Designing a minibinder against SecB

The site on SecB, a bacterial protein-export chaperone, poses a mixed chemical problem: a strand edge offers backbone hydrogen bonds, neighboring helices expose nonpolar side chains, and the sheet carries charges. Every structure and effect on binding here is a computational judgment from a model, not a measurement.

Target sequence: MTDKKEASPENIGQVANTPIVIHAQYMKDLSFENPHAPQTFQGQGGNPEMDMNIEIDVQKLEDDRKSELYEVILKINASAKRADQTLFIVELAYAALVSVNADEKHHHPLLFVEVPHTIFPYARQIIADSTQGGGYIPLLLNPVDFKSMYLQRFADKTEKSAKSQNK

Starting binder: MTYEERFDEIYEKYEDLILEAEKPYRQSPRWAIVFTMKWVNGELVLEGAKVYTGAEIAAREAARRAARRARRRGGRRRR

The two are predicted to dock like this:
């Protein structure tokens, strides 16, 4: 036993300061549509155009245990088209039930950056599997920099004296 | 760098803006950020971001489900 019980930081690389605990992960909704098969597989075409939304939806939960409990839903909606003909549409809502153990002022970045970052690989695999099942080369999404996307919303307001790198 | 140190760095740089962004969250138990992306030359490029709260999120979910239903009806003609 160290000097203190619960404040002891002898954890393996994730010191006693563990601001996020994921209690569960689960798929809330998945829809895959392949509306013009088999014709889309019979022809030749150029590269498809893709549109995508990534949504991070956070719900604070009321709990008799009086914990800082949230549901974080990572929603990924993607459609692929070629010459105005839809190839596929995939819509995923993948969620985590989390506790946040940090000062309240840090809850927002943790919920909108760290939780999505942690669960994204699982959501990515679900989308890849769905598009593969649809007969396409699996859509394996590139890694998403949730930190940069979150912070980008503030960059214009803080650039009065500083500018982003020009590289 | 530890997890706390990394978040302290973010907070130090953007503290006032983050606290301002948290105000609607404190008034609403539900908040969403939607990032729109476009496929450009083999990469997904961020086009924009928009914040939604409470009733707006519910309306967006209802619209998405209605659009899904409409696509499935439009793709299958009545006999």
């Amino acid at each position: 036993m160290t000097d203190k019980k619960e404040a002891s930081p002898e954890n393996i690389g994730q010191v006693a300061n563990t601001p996020i605990v994921i209690h569960a992960q689960y798929m809330k909704d998945l829809s895959f549509e392949n509306p013009h098969a088999p014709q889309t597989f019979q022809g030749q075409g150029g590269n498809p155009e893709m549109d995508m939304n990534i949504e991070i939806d956070v719900q604070k939960l009321e709990d008799d245990r009086k914990s800082e409990l949230y549901e974080v839903i990572l929603k990924i909606n993607a459609s692929a088209k070629r010459a105005d003909q839809t190839l596929f549409i995939v819509e995923l809502a993948y969620a985590a039930l989390v506790s946040v153990n940090a000062d309240e002022k840090h809850h927002h970045p943790l919920l909108f950056v760290e939780v999505p970052h942690t669960i994204f690989p699982y959501a990515r695999q679900i989308i890849a599997d769905s598009t593969q099942g649809g007969g396409y080369i699996p859509l394996l999404l590139n890694p998403v920099d949730f930190k940069s996307m979150y912070l980008q919303r503030f960059a214009d307001k803080t650039e009065k004296s500083a500018k982003s790198q020009n590289k | 760098m530890t997890y706390e140190e990394r978040f302290d760095e973010i907070y130090e740089k953007y503290e006032d803006l983050i606290l301002e962004a948290e105000k609607p969250y404190r008034q609403s138990p539900r908040w969403a950020i939607v990032f729109t992306m476009k496929w450009v030359n083999g990469e997904l490029v961020l086009e924009g971001a928009k914040v939604y709260t409470g009733a707006e999120i519910a309306a967006r979910e209802a619209a998405r489900r209605a659009a899904r239903r409409a696509r499935r009806r439009g793709g299958r003609r009545r006999r």

Each design is compared with the parent sequence, the best so far.

Arginine in place of Glu4, tyrosine in place of Val51 and Arg68, and tryptophan in place of Arg71 leave a predicted weaker binder. Tyr51 rests against target Arg153, but the aromatics at 68 and 71 give up salt bridges to target Asp29, Glu33 and Glu91, plausibly the larger effect. The parent stays.

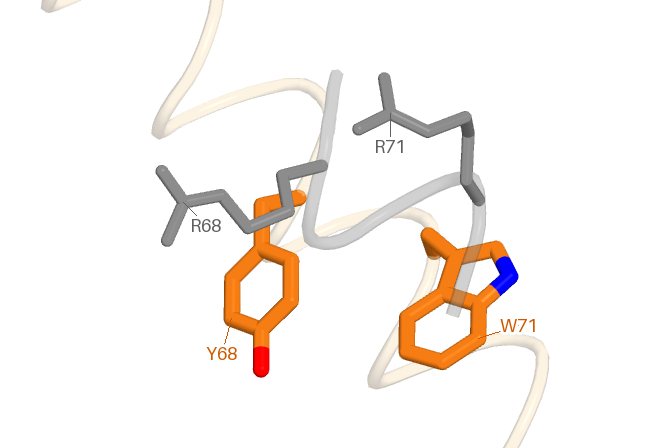
Tyrosine replaces Arg68 and tryptophan replaces Arg71, with the old binder overlaid on the new pose, old side chains gray, new ones orange, and no target residue (blue in close-ups) near enough to draw. The close-ups each come from a single predicted structure, whose polar contacts are dashed; the text counts only contacts that most of the models share.

Glutamine in place of Trp31, asparagine in place of Val34 and phenylalanine in place of Met37 are a predicted gain for binding. All lie on the binder's first strand, which pairs with SecB's edge. Gln31 adds a hydrogen bond to target His108, Asn34 bonds to target Asn53 and Glu55, and Phe37 extends nonpolar packing to target Met52. Each seems suited to its neighbors, and all are carried forward.

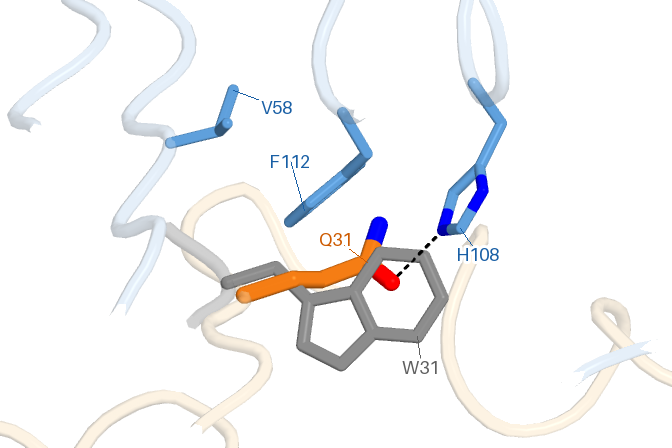
Glutamine replaces Trp31 near target Val58, His108 and Phe112.

Per the model, aspartate in place of Ile10, lysine in place of Pro29 and tyrosine in place of Phe35 probably enhance recognition of the target. Asp10, on the first helix, adds a salt bridge to target Lys147. Lys29 leans on target Lys60 despite their like charges, and Tyr35 retains phenylalanine's contacts. Credit cannot be divided, and this becomes the parent sequence.

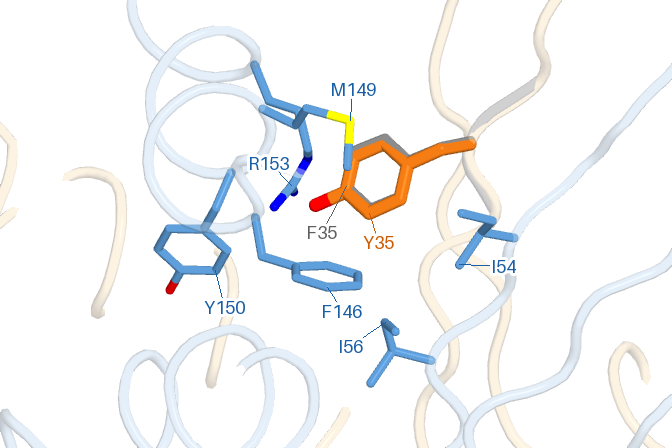
Tyrosine replaces Phe35 near target Ile54, Met149 and Tyr150.

Leucine in place of Tyr3 and Trp39, with aspartate in place of Glu61, leaves an equally good binder in the prediction. Leu3 loses target Pro19, Leu110 and Glu114, suggesting that this helix tip matters little. Leu39 still touches target Met50, and Asp61 keeps the bridge to target Lys75. The parent stands.

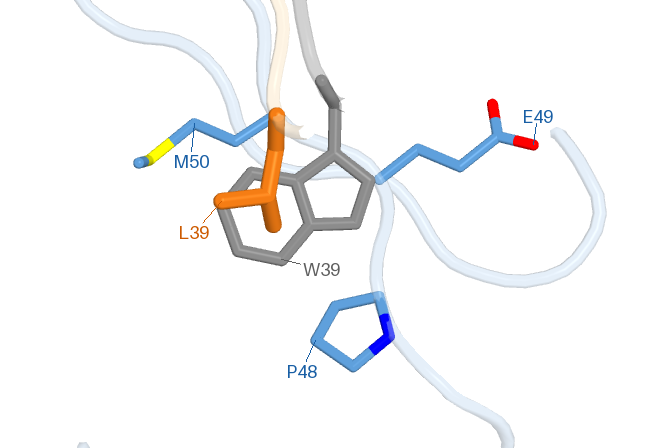
Leucine replaces Trp39 near target Glu49 and Met50.

Tyrosine in place of Asp10, phenylalanine in place of Leu17 and Tyr25, and histidine in place of Arg78 are computed to be binding-neutral. Tyr10 forfeits the bridge to target Lys147, while Phe25 adds target His108 and Leu111 to its contacts, so these may offset each other. Phe17 stays on target Phe154, and position 78 remains unengaged. Nothing is kept.

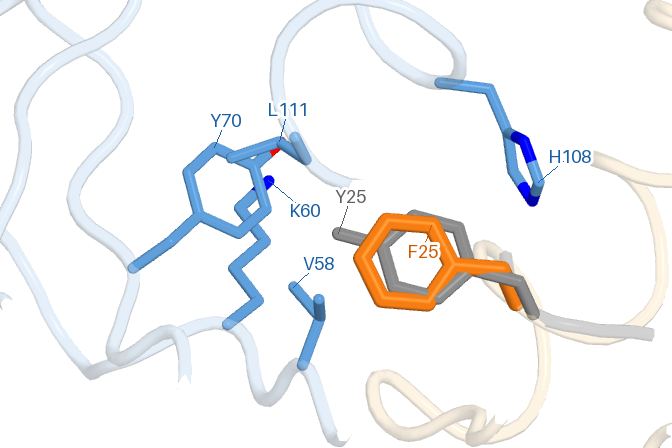
Phenylalanine replaces Tyr25 near target Val58, Tyr70, His108 and Leu111.

Per the model, glutamine in place of Tyr11, arginine in place of Glu15, aspartate in place of Glu22 and isoleucine in place of Tyr35 probably impair recognition. Tyr11 lies against target Pro109, Lys147, Tyr150 and Leu151, whereas glutamine offers only a hydrogen bond to target His106. That lost packing is a likely cause, since the other positions change their contacts little. The parent remains.

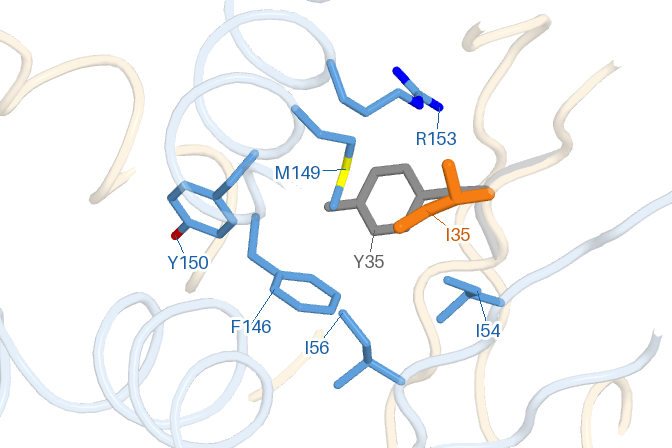
Isoleucine replaces Tyr35 near target Ile54 and Met149.

Phenylalanine in place of Tyr14, with glutamine in place of Ala21, Arg60 and Arg68, leaves a binder expected to be weaker. Phe14 gains target Leu151 and Gln21 bonds to target Arg153, but the second helix loses salt bridges to target Glu55, Asp29 and Glu91. Neutral amides seem poor substitutes beside these acids, and the design is dropped.

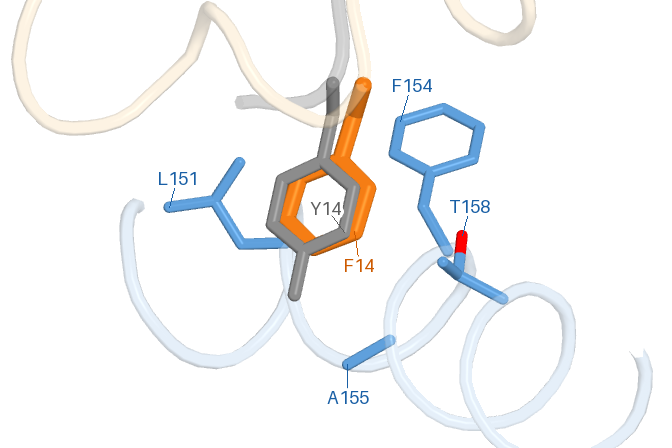
Phenylalanine replaces Tyr14 near target Leu151, Phe154 and Ala155.

Glutamate in place of Tyr3, tryptophan in place of Ile18, lysine in place of Trp39 and threonine in place of Arg68 are a modelled loss for binding. Trp18 leaves target Tyr150 and Phe154 for Lys105, His106 and Pro109. Thr68 cannot replace arginine's salt bridges, Glu3 disengages, and Lys39 holds only target Met50. Several losses may contribute, and the parent stays.

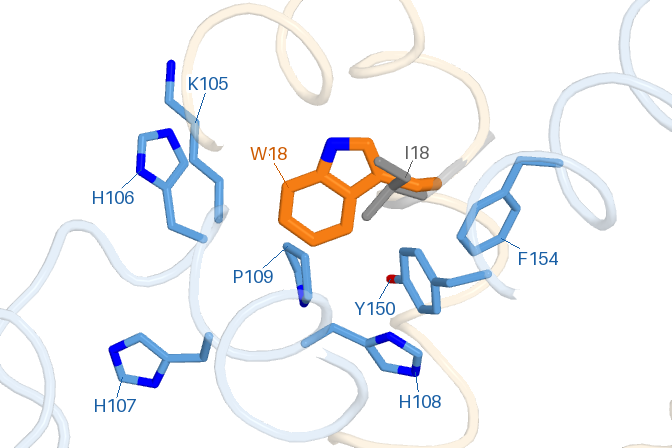
Tryptophan replaces Ile18 near target Lys105, His106, Pro109, Tyr150 and Phe154.

Per the model, glutamine in place of Glu15, glycine in place of Ala32 and threonine in place of Arg64 probably leave recognition intact. Position 15 still only grazes SecB, and Gly32 loosens contact with target Glu55 and Asp57. Thr64 loses bridges to target Asp29 and Glu91, perhaps tolerably because Arg68 serves both. None is adopted.

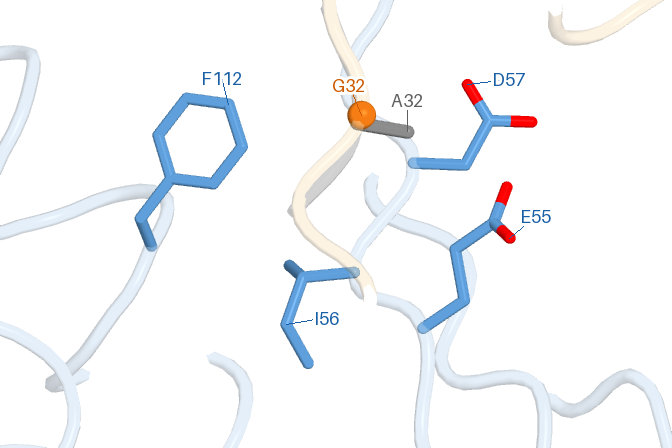
Glycine replaces Ala32 near target Glu55, Ile56 and Asp57.

Glutamate in place of Leu19, proline in place of Glu61, tyrosine in place of Arg64 and glycine in place of Arg68 leave a predicted weaker binder. None holds a steady contact. Bridges to target Lys75, Asp29 and Glu91 vanish, and even unchanged Arg71 lets go. Proline and glycine may also destabilize the second helix. The parent is retained.

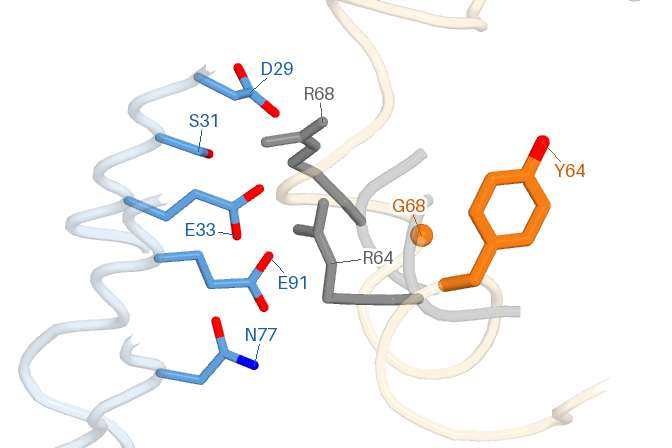
Tyrosine replaces Arg64 and glycine replaces Arg68 near target Asp29, Glu33 and Glu91.

Valine in place of Phe7, proline in place of Asp10 and lysine in place of Trp39 are binding-neutral in the model. Val7 loses target Pro109 and Leu110, Pro10 loses the bridge to target Lys147, and Lys39 maintains contact with target Met50. The contacts do not explain this tolerance. The parent is unchanged.

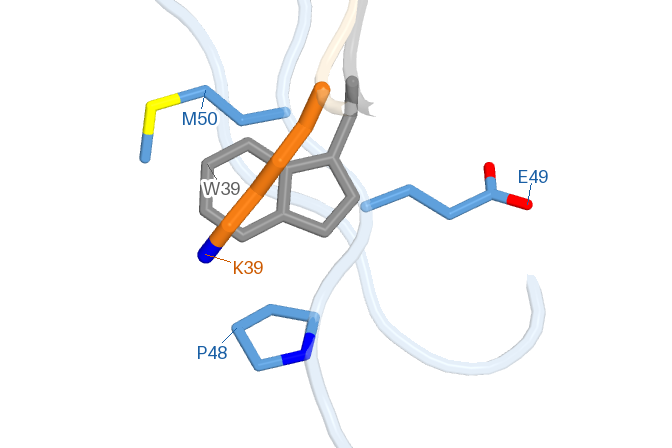
Lysine replaces Trp39 near target Glu49 and Met50.

Per the model, tyrosine in place of Phe7, valine in place of Tyr14 and Ile57, and phenylalanine in place of Tyr25 probably enhance recognition. Tyr7 trades target Leu110 for His106, Val14 keeps target Phe154, and Val57 stays marginal. Without its hydroxyl, Phe25 again reaches target His108 and Leu111, a plausible benefit, although it appeared earlier in a neutral design. All four enter the parent sequence.

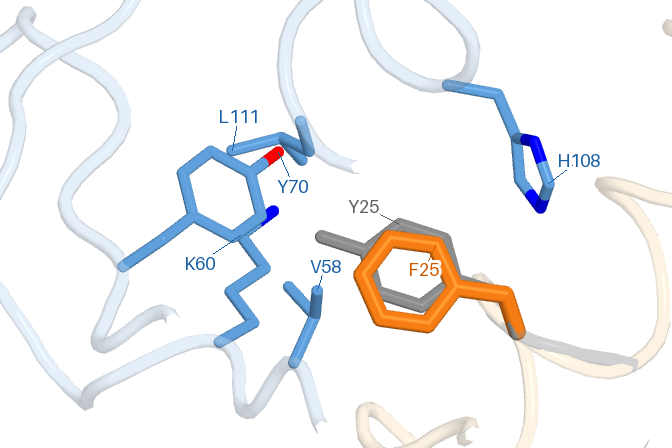
Phenylalanine replaces Tyr25 beside target Val58, Tyr70, His108 and Leu111.

Tryptophan in place of Phe37, histidine in place of Val57 and lysine in place of Arg64 leave a computationally weaker binder. Trp37 adds target Asn53, and His57 bonds to target Asp57. Lys64 swaps target Asp29 and Glu91 for Glu55 and approaches like-charged target Lys75. Since threonine was tolerated there, repulsion or tryptophan's bulk may matter more than the lost bridges. The parent stands.

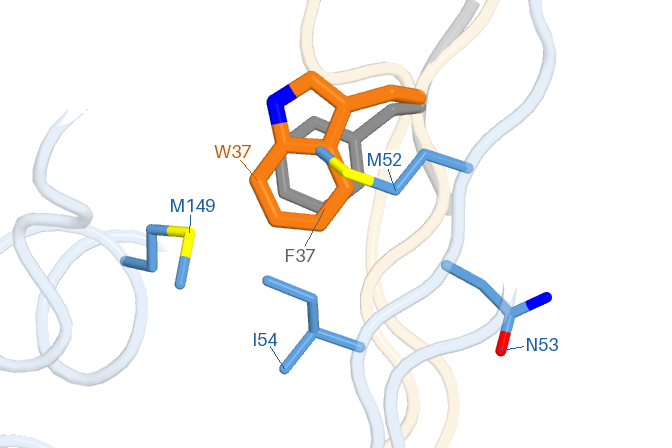
Tryptophan replaces Phe37 near target Met52, Asn53, Ile54 and Met149.

Methionine in place of Tyr7 and Asn34, leucine in place of Ile18 and tryptophan in place of Gln31 are a predicted loss for binding. Met7 adds target Leu110, but Leu18 leaves target Tyr150 and Phe154. Trp31 and Met34 still pack, without the side-chain hydrogen bonds to target His108, Asn53 and Glu55. Either deficit could be responsible, and nothing is kept.

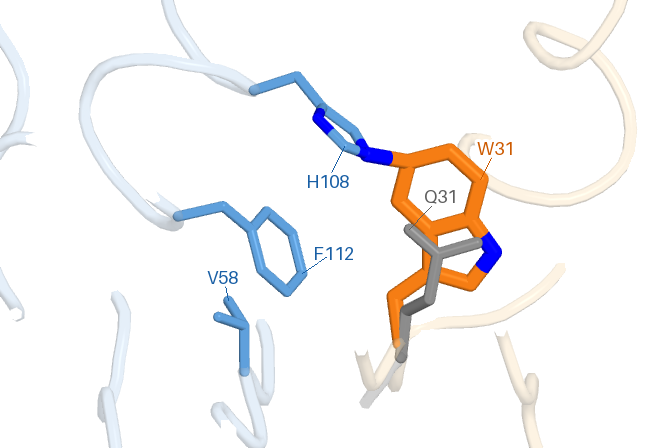
Tryptophan replaces Gln31 near target Val58, His108 and Phe112.

Per the model, phenylalanine in place of Tyr3 and Gln31, with aspartate in place of Asn34, probably impairs recognition. Phe3 largely disengages, and Phe31 loses the hydrogen bond to target His108. Asp34 still bonds to target Asn53 but sets a negative charge beside target Glu55, a likely penalty. The parent stays.

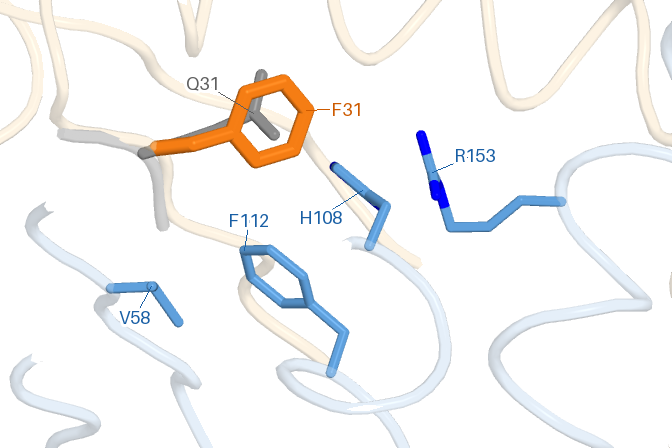
Phenylalanine replaces Gln31 near target Val58, His108 and Phe112.

The best design overall is the twelfth, which carries the mutations of the second and third and is predicted to bind far better than the start: MTYEERYDEDYEKVEDLILEAEKPFRQSKRQAINYTFKWVNGELVLEGAKVYTGAEVAAREAARRAARRARRRGGRRRR

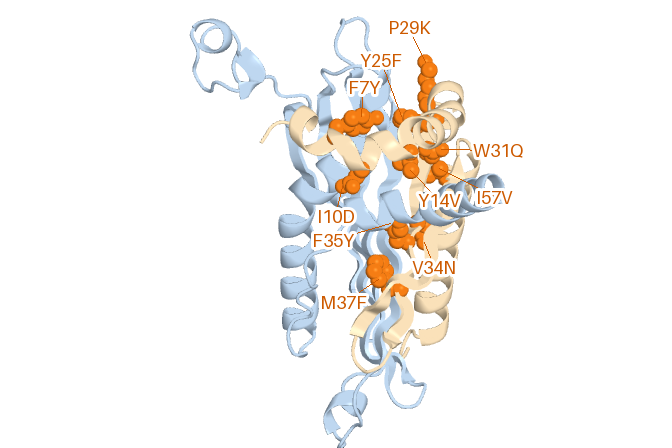
The final complex shows SecB in pale blue, the binder in pale orange and the mutated side chains as orange spheres.

The predictions favor a binder strand paired along SecB's edge from Met52 to Lys60, with neutral amides at binder positions 31 and 34 and nonpolar packing from Ile33 and Phe37. On the first helix, they favor Tyr11 and Ile18 against target Tyr150 and its neighbors, and Phe25 against target Val58 and Leu111. On the second, they favor arginines facing target Asp29, Glu33 and Glu91, especially Arg68, whose every replacement falls in a poorer design. Binder positions 10 and 39 look permissive. Although no mutation was tested alone, the predictions argue against aromatics at 31, an acid at 34, displacing Ile18, and stripping charge or helical stability from the second helix.